Scientist: The target is a peptidylprolyl isomerase from Eubacteriales, or possibly one domain of it: MKQNPIATIIFSNGGKVQMELYPDIAPNAVTSFIYLAKQGVYDHYPIERIVPGWVLDMSYHAFHNPKACYFIPNDVKSGKYLEATPGTIGLGGYGAPEIAGGEFFFPLADCPSITGVYPIFGKITDGMEQIRWMEQLKTYPVPYPDAPDVKINTPVRPVFIEKVQIETFGKCYGEPTRLEGIEKPLFWPCIYP

The starting design is an 85-residue minibinder: ETDFERYKRLIAELSPEFKAAFIKIIDDTIADLEAADPDDEKTLKRIYRRFQIRVQFGSELIVGAPEGGKDALIDTLRRLKAEAQ

Backbone model:
Amino acid sequence: MKQNPIATIIFSNGGKVQMELYPDIAPNAVTSFIYLAKQGVYDHYPIERIVPGWVLDMSYHAFHNPKACYFIPNDVKSGKYLEATPGTIGLGGYGAPEIAGGEFFFPLADCPSITGVYPIFGKITDGMEQIRWMEQLKTYPVPYPDAPDVKINTPVRPVFIEKVQIETFGKCYGEPTRLEGIEKPLFWPCIYP
Amino acid sequence: ETDFERYKRLIAELSPEFKAAFIKIIDDTIADLEAADPDDEKTLKRIYRRFQIRVQFGSELIVGAPEGGKDALIDTLRRLKAEAQ
């Protein structure tokens, strides 16, 4: 029997999150996440946005990394997708249909505005308490450069992903399909280097 | 459920205060789009993306970008505005 990939995210506070990834539901998102994790893109990767009761959002830090500065097809367009609920993980973007290959987030509540819009590609199997702990971190507002009336709720004391470990059980996922001709965001703050 | 059916449902749940802000963001975005060169696709997309950021971060509403140029962007914004009125 072929097993779905397992990802383990190790955080700078010593916490860990283990997840099952679902390539049958979100093949583009899973392929991109595994590829970038193996490339070291998530090594020492800051968590820059926390919105309690909605999402714990990774920074657009990936767009500053040439290996991760790309968009992928949106898996939800197949018509097969998971609900955005606590304990799931998704890939984001700026209003779809283009999905940022490297920006992932964790729903902190049921998110009907996200379900069927952004691809949910995995579920936490252990360590949800790490996500809930980060939800409670104190934040301060950082203005978004291109729309300074928009504030990013940024942790006062940064928490980093130190490493993402992947177990594929011998299956090769390859490189992501990259969309061409998509305008990339020019300015996202690099708040914690 | 179509994208616009989802928008209609989510817009109906917005508070009166945020509906007013949403309408203002739309009006400002339409004005910026109307002032932009219709052949300058990069500027048109940047203006619309700023709208998307402002509403997503302020209301959890995720609005996609339609296919097409300036007129398609403005038409989408007008439809969204109508649902908030």
């Amino acid at each position: 029997m072929k097993q779905n990939p397992i990802a383990t995210i190790i955080f700078s506070n010593g916490g860990k999150v283990q997840m099952e990834l679902y390539p049958d539901i979100a093949p583009n998102a899973v392929t991109s996440f595994i590829y970038l994790a193996k490339q070291g893109v998530y090594d020492h990767y800051p968590i820059e946005r926390i919105v309690p009761g909605w999402v714990l959002d990774m920074s657009y830090h990936a767009f500053h990394n040439p290996k991760a500065c790309y968009f992928i097809p949106n898996d939800v367009k197949s018509g097969k997708y998971l609900e955005a609920t606590p304990g799931t993980i998704g890939l984001g973007g700026y209003g779809a249909p283009e999905i940022a290959g490297g920006e992932f987030f964790f729903p902190l509540a049921d998110c009907p505005s996200i379900t069927g819009v952004y691809p949910i590609f995995g579920k936490i199997t252990d360590g949800m308490e790490q996500i809930r702990w980060m939800e409670q971190l104190k934040t301060y507002p950082v203005p978004y450069p291109d729309a300074p009336d928009v504030k990013i709720n940024t942790p006062v004391r940064p928490v980093f992903i130190e490493k993402v470990q992947i177990e594929t059980f011998g299956k090769c996922y390859g490189e992501p399909t990259r969309l061409e001709g998509i305008e990339k965001p020019l300015f996202w703050p690099c708040i914690y280097p | 459920e179509t994208d616009f059916e989802r928008y209609k449902r989510l817009i109906a749940e917005l508070s009166p205060e945020f509906k007013a802000a949403f309408i203002k963001i739309i009006d400002d975005t339409i004005a910026d789009l109307e002032a932009a060169d219709p052949d300058d696709e990069k500027t048109l997309k940047r203006i619309y993306r700023r709208f998307q950021i402002r509403v997503q971060f302020g209301s959890e509403l995720i609005v996609g970008a339609p296919e097409g140029g300036k007129d398609a962007l403005i038409d989408t914004l007008r439809r969204l505005k109508a649902e908030a009125q």

What does the site look like?

Colleague: It is mostly target loops. Binder helix 3 sets R46, R50 and R54 against the target's acidic D146 and D149, while binder I53 and F57 rest on target V150. Binder helix 1 and the loop after helix 3 cover the target around S113 and V117. All structures are computer models, and all binding effects are predicted by scoring them, not measured.

Scientist: What does G58N do in helix 3?

Colleague: The modelled interface improves. Glycine has no lasting target contact, whereas asparagine just reaches target D149 and V150. A small polar side chain plausibly suits this acidic edge, and replacing glycine may steady the helix. This variant becomes the incumbent, the design that further edits build on.

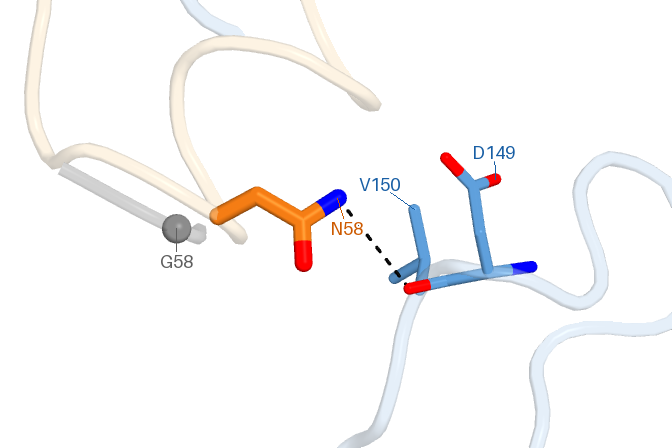
G58N beside target D149 and V150, with the old residue in gray, the new in orange and the target's residues in blue. These views use one predicted model apiece and draw its polar contacts as dashes; the text counts only contacts that most of the models share.

Scientist: And R49F/R54Y/Q56V, along the same helix?

Colleague: It scores far below the incumbent. The edits remove binder R49's hydrogen bond to the target E183 backbone, R54's salt bridge to target D149, and Q56's hydrogen bonds to target G95 and Y118. Losing that polar chemistry may be the cause, but the variant cannot be placed reliably, so its contacts are unknown.

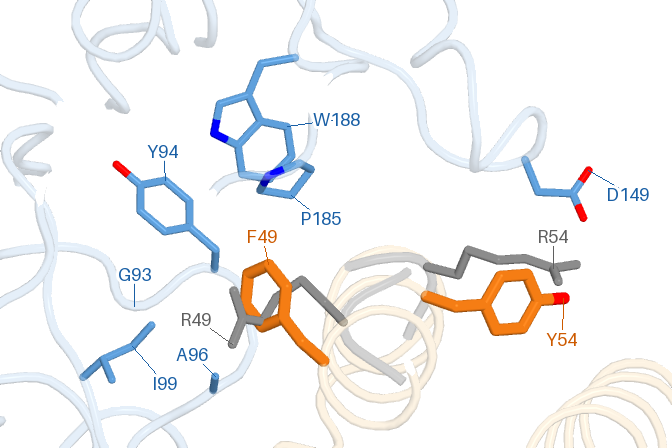
R49F and R54Y, with target Y94, D149, P185 and W188.

Scientist: How does R6H/F57L fare?

Colleague: It is computed to be strongly unfavorable. In the incumbent, binder R6 lies against target V117, and F57 nestles among target R49, Y60, V150 and W188. Leucine may underfill that pocket, though there is no trustworthy binding geometry and the edits cannot be separated.

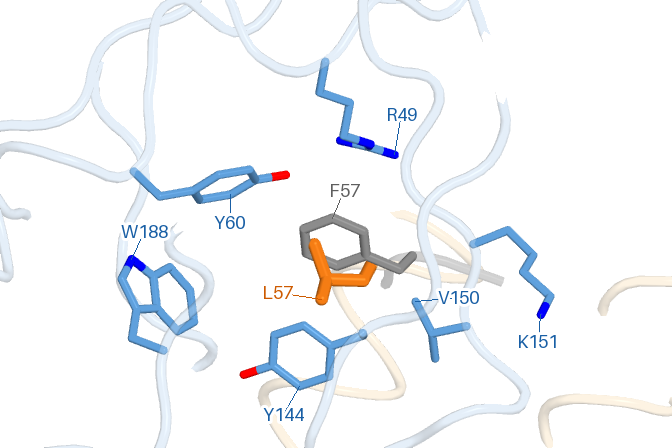
F57L among target R49, Y60, V150 and W188.

Scientist: What about S59T/L73Q, in helices 3 and 4?

Colleague: This variant scores above the incumbent, and both edits are carried forward. Neither position touches the target consistently, before or after, so contacts do not explain the gain.

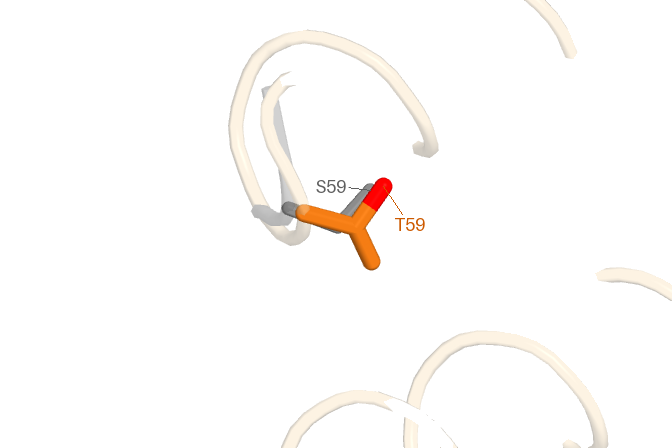
S59T, with no target residue near enough to draw.

Scientist: Suppose helix 3 takes a ring, with Q56Y?

Colleague: The modelled interface holds about level. Glutamine hydrogen-bonds to target Y118, while tyrosine instead leans on target W54, Y94 and G95. The new packing seems to offset the lost bond. The incumbent keeps Q56.

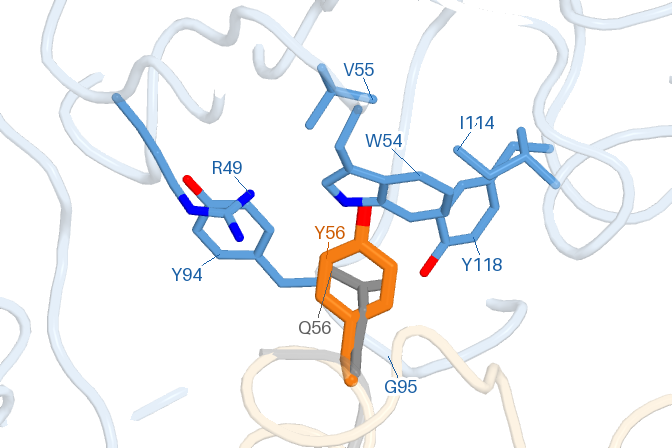
Q56Y with target W54, Y94, G95 and Y118.

Scientist: What follows from reversing a charge in helix 1, with R6D?

Colleague: The modelled interface deteriorates. Arginine's long side chain reaches target V117, but aspartate finds no steady partner. Lost reach or altered charge may outweigh a new hydrogen bond from binder R49 to the target Y94 backbone.

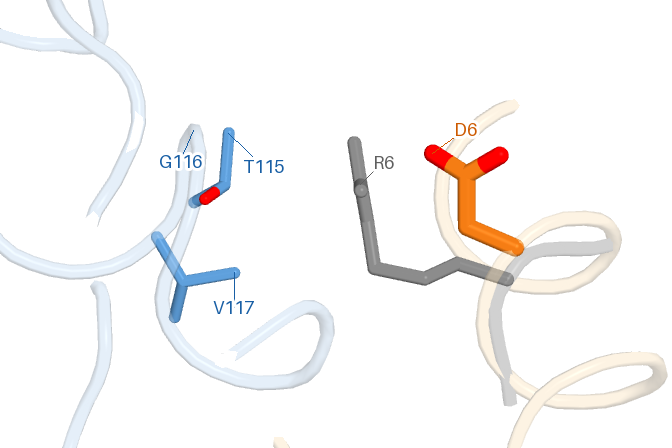
R6D near target T115, G116 and V117.

Scientist: And L10Q/I25K, in helices 1 and 2?

Colleague: That pair scores far below the incumbent. Beforehand, L10 rests on target S113 and I25 grazes target D149; afterwards, the binder has no dependable placement. Replacing hydrophobic residues with polar ones might disturb its own helix packing, but that is conjecture.

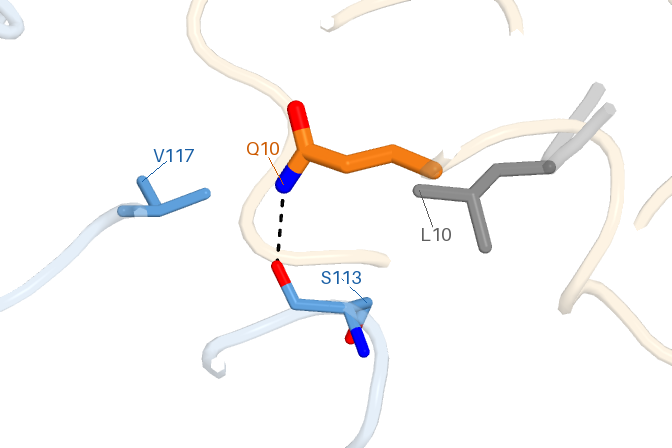
L10Q beside target S113 and V117.

Scientist: Back in helix 3, what does R54P/F57Y/N58M give?

Colleague: It is computed to be highly unfavorable. R54's salt bridge and a hydrogen bond that N58 now makes, both to target D149, are given up, and F57 gains a hydroxyl its pocket may not accommodate. Proline also tends to break helices. Any of these could matter, as the new arrangement is too uncertain to read.

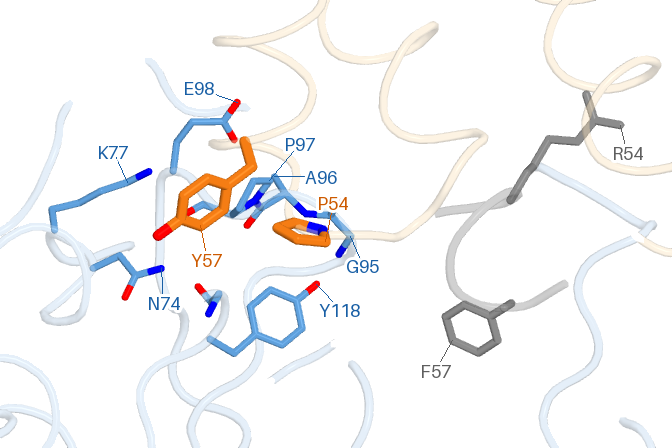
R54P and F57Y, overlaid on the earlier design's pose, with target G95, A96, E98 and Y118.

Scientist: How about R49H/Q52R, earlier in that helix?

Colleague: It scores below the incumbent. Binder position 49 switches its hydrogen bond from the backbone of target E183 to that of target L186. Q52 sits against target G95 and A96, whereas arginine only skims target Y94 and G95. Binder F57 also loses target W188, suggesting that the pair shifts how the helix sits.

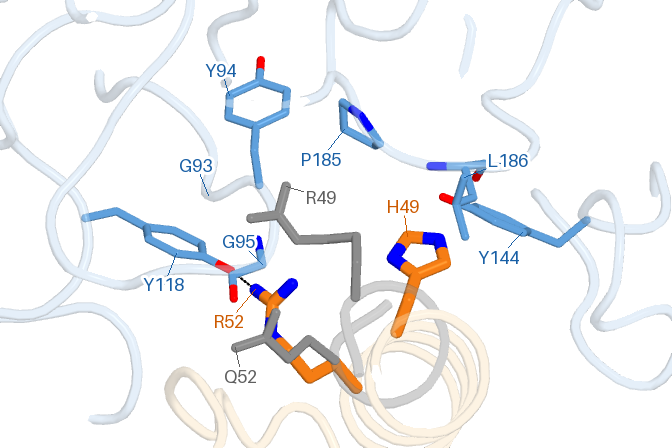
R49H and Q52R, with target Y94, G95 and L186.

Scientist: What happens with F57E alone?

Colleague: The modelled interface deteriorates. Glutamate forms a salt bridge with target R49 and still meets target V150, but loses the ring's contacts with target Y60 and W188. Filling this aromatic pocket appears to count for more than pairing with its charge.

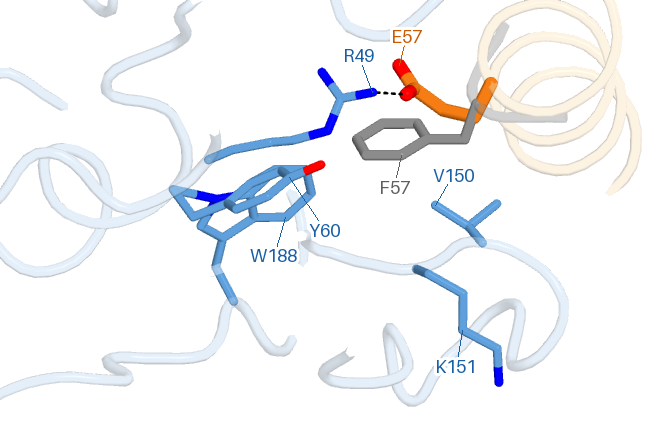
F57E among target R49, Y60, V150 and W188.

Scientist: And I53L, a helical turn away?

Colleague: It scores about even with the incumbent, so I53 stays. Both isomers contact target Y94 and Y144. Leucine trades target Y60 for target V150, and binder F57 loses target W188. The position seems to tolerate a different hydrophobic shape of the same size.

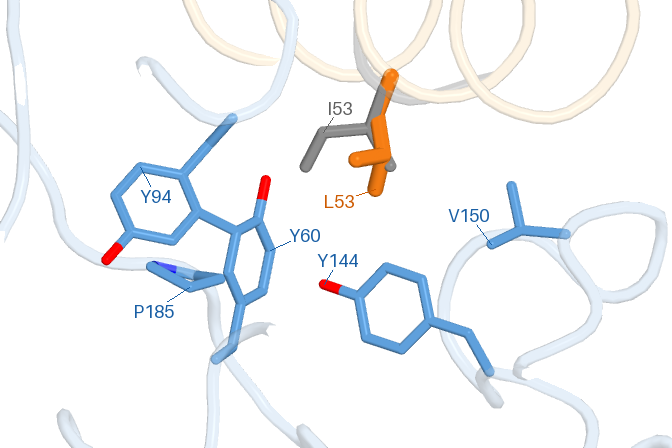
I53L with target Y60, Y94, Y144 and V150.

Scientist: What of A21K/F22L/T76Q, in helices 2 and 4?

Colleague: The combination is computed to be favorable and becomes the incumbent. None of these positions holds a target contact in either design. In helix 3, however, K45 now meets target E183, and binder R49 gains a salt bridge to target E98 and a hydrogen bond to the target Y94 backbone. The edits may adjust that helix indirectly, though none can be credited alone.

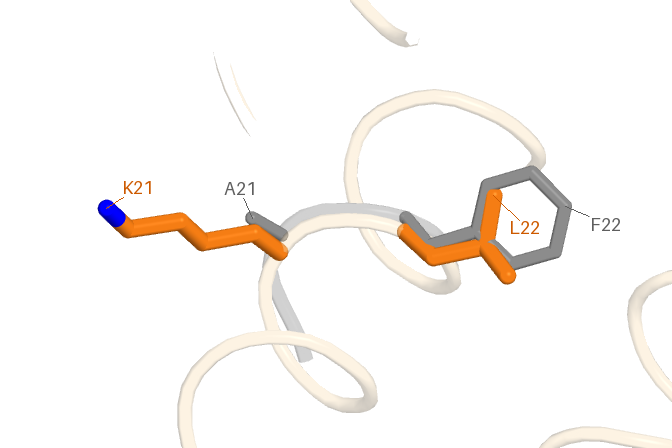
A21K and F22L, with no target residue within drawing range.

Scientist: How does R54Y/A65W compare?

Colleague: The modelled interface deteriorates sharply. R54 lies along target A147, D149 and V150, while tyrosine keeps only target A147 and cannot form the salt bridge. In the binder loop, A65 brushes target A96, and tryptophan there makes a backbone hydrogen bond with target E98. The lost charge pair is a plausible cause, but the added bulk could contribute.

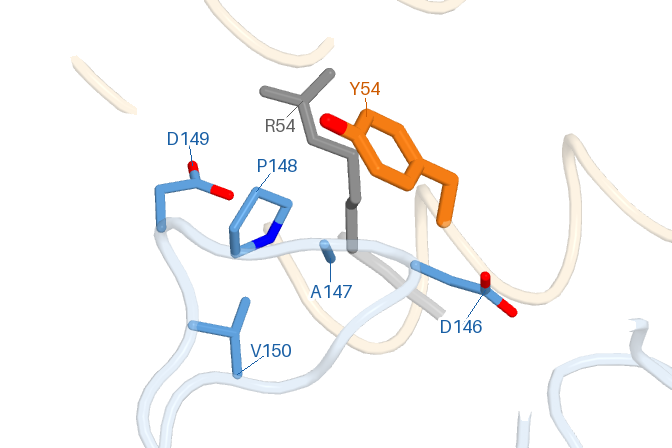
R54Y beside target A147, D149 and V150.

Scientist: What does N58V do?

Colleague: It scores far below the incumbent. Asparagine here hydrogen-bonds to the target D149 backbone, whereas valine only grazes target D149 and V150. Binder R49 also loses its salt bridge to target E98. Neither valine nor glycine offers a side-chain hydrogen bond, which may explain why asparagine beats both.

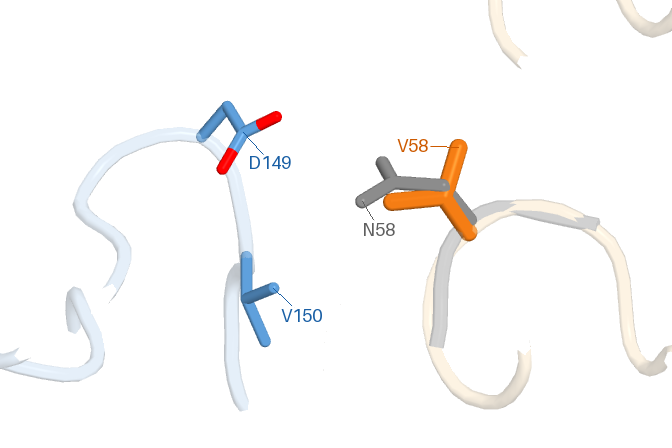
N58V next to target D149 and V150.

Scientist: And R46K/Q52R/Q56V, all in helix 3?

Colleague: Together they are computed to be very unfavorable. R46 pairs with target D146 and touches target L186, and lysine keeps neither contact despite its like charge. Arginine at 52 retains target G95 and adds target A96, but valine at 56 loses the hydrogen bond to target Y118. The lost polar links probably outweigh the extra packing, although no edit is isolated.

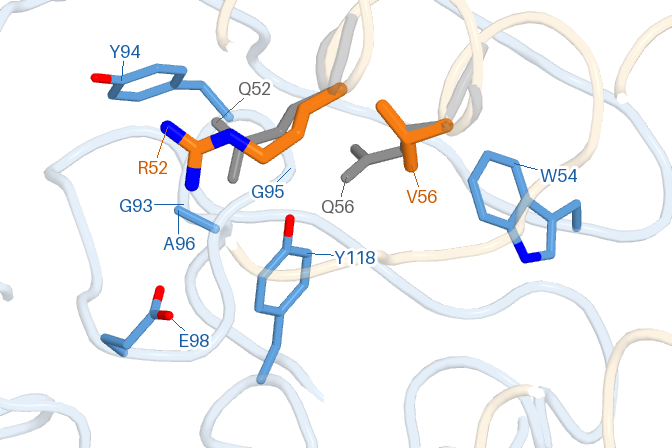
Q52R and Q56V, with target G95, A96 and Y118.

Scientist: What about I53R?

Colleague: The modelled interface deteriorates greatly. Isoleucine is surrounded by target Y94, Y144, V150, P185 and W188. Arginine keeps only Y94 of these and forms a salt bridge with target D146. Since leucine is tolerated, the likely cost is leaving a hydrophobic patch poorly covered.

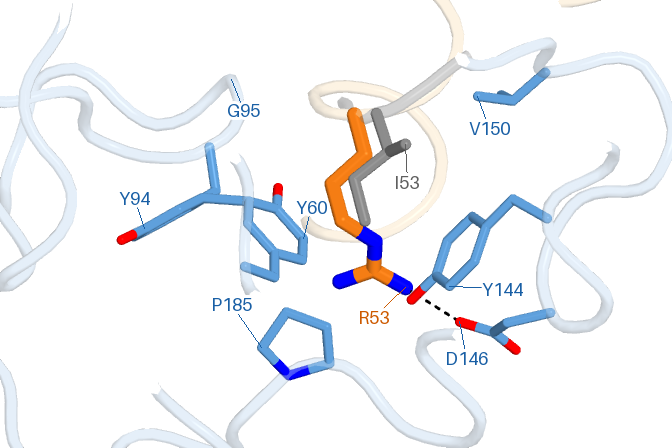
I53R with target Y94, Y144, D146, V150 and P185.

Scientist: Which design comes out best overall?

Colleague: The one carrying A21K/F22L/G58N/S59T/L73Q/T76Q. It scores far above the start, and its interface is predicted with confidence. Its sequence is: ETDFERYKRLIAELSPEFKAKLIKIIDDTIADLEAADPDDEKTLKRIYRRFQIRVQFNTELIVGAPEGGKDAQIDQLRRLKAEAQ

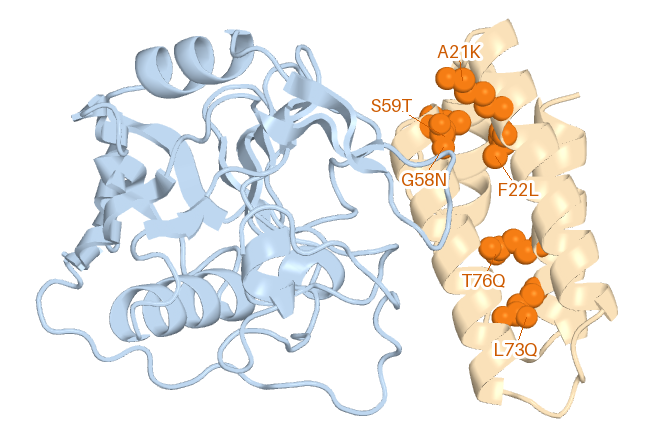
The whole final complex, with the target in pale blue, the binder in pale orange and side chains that differ from the start as orange spheres.

Scientist: So what does this target want from a binder?

Colleague: The predictions favor a helix with a hydrophobic center and polar edges. At the center, binder position 53 suits isoleucine or leucine against target Y94 and Y144, and position 57 suits phenylalanine against target Y60 and W188. Beside them, asparagine at 58 is favored, probably for its bond to target D149.

Around that center, binder arginines at 46, 50 and 54 pair with target D146 and D149, and binder R49 pairs with target E98, though no single edit tests these. Position 56 accepts glutamine or tyrosine. Binder R6, L10, E60 and I62 cover the target stretch from S113 to Y118, with arginine preferred over aspartate at 6.

The predictions argue against putting charges at 53 or 57, even when a salt bridge results, and against trading several polar contacts for nonpolar side chains at once. They also favor some combinations of edits away from the interface, so the supporting helices deserve attention too.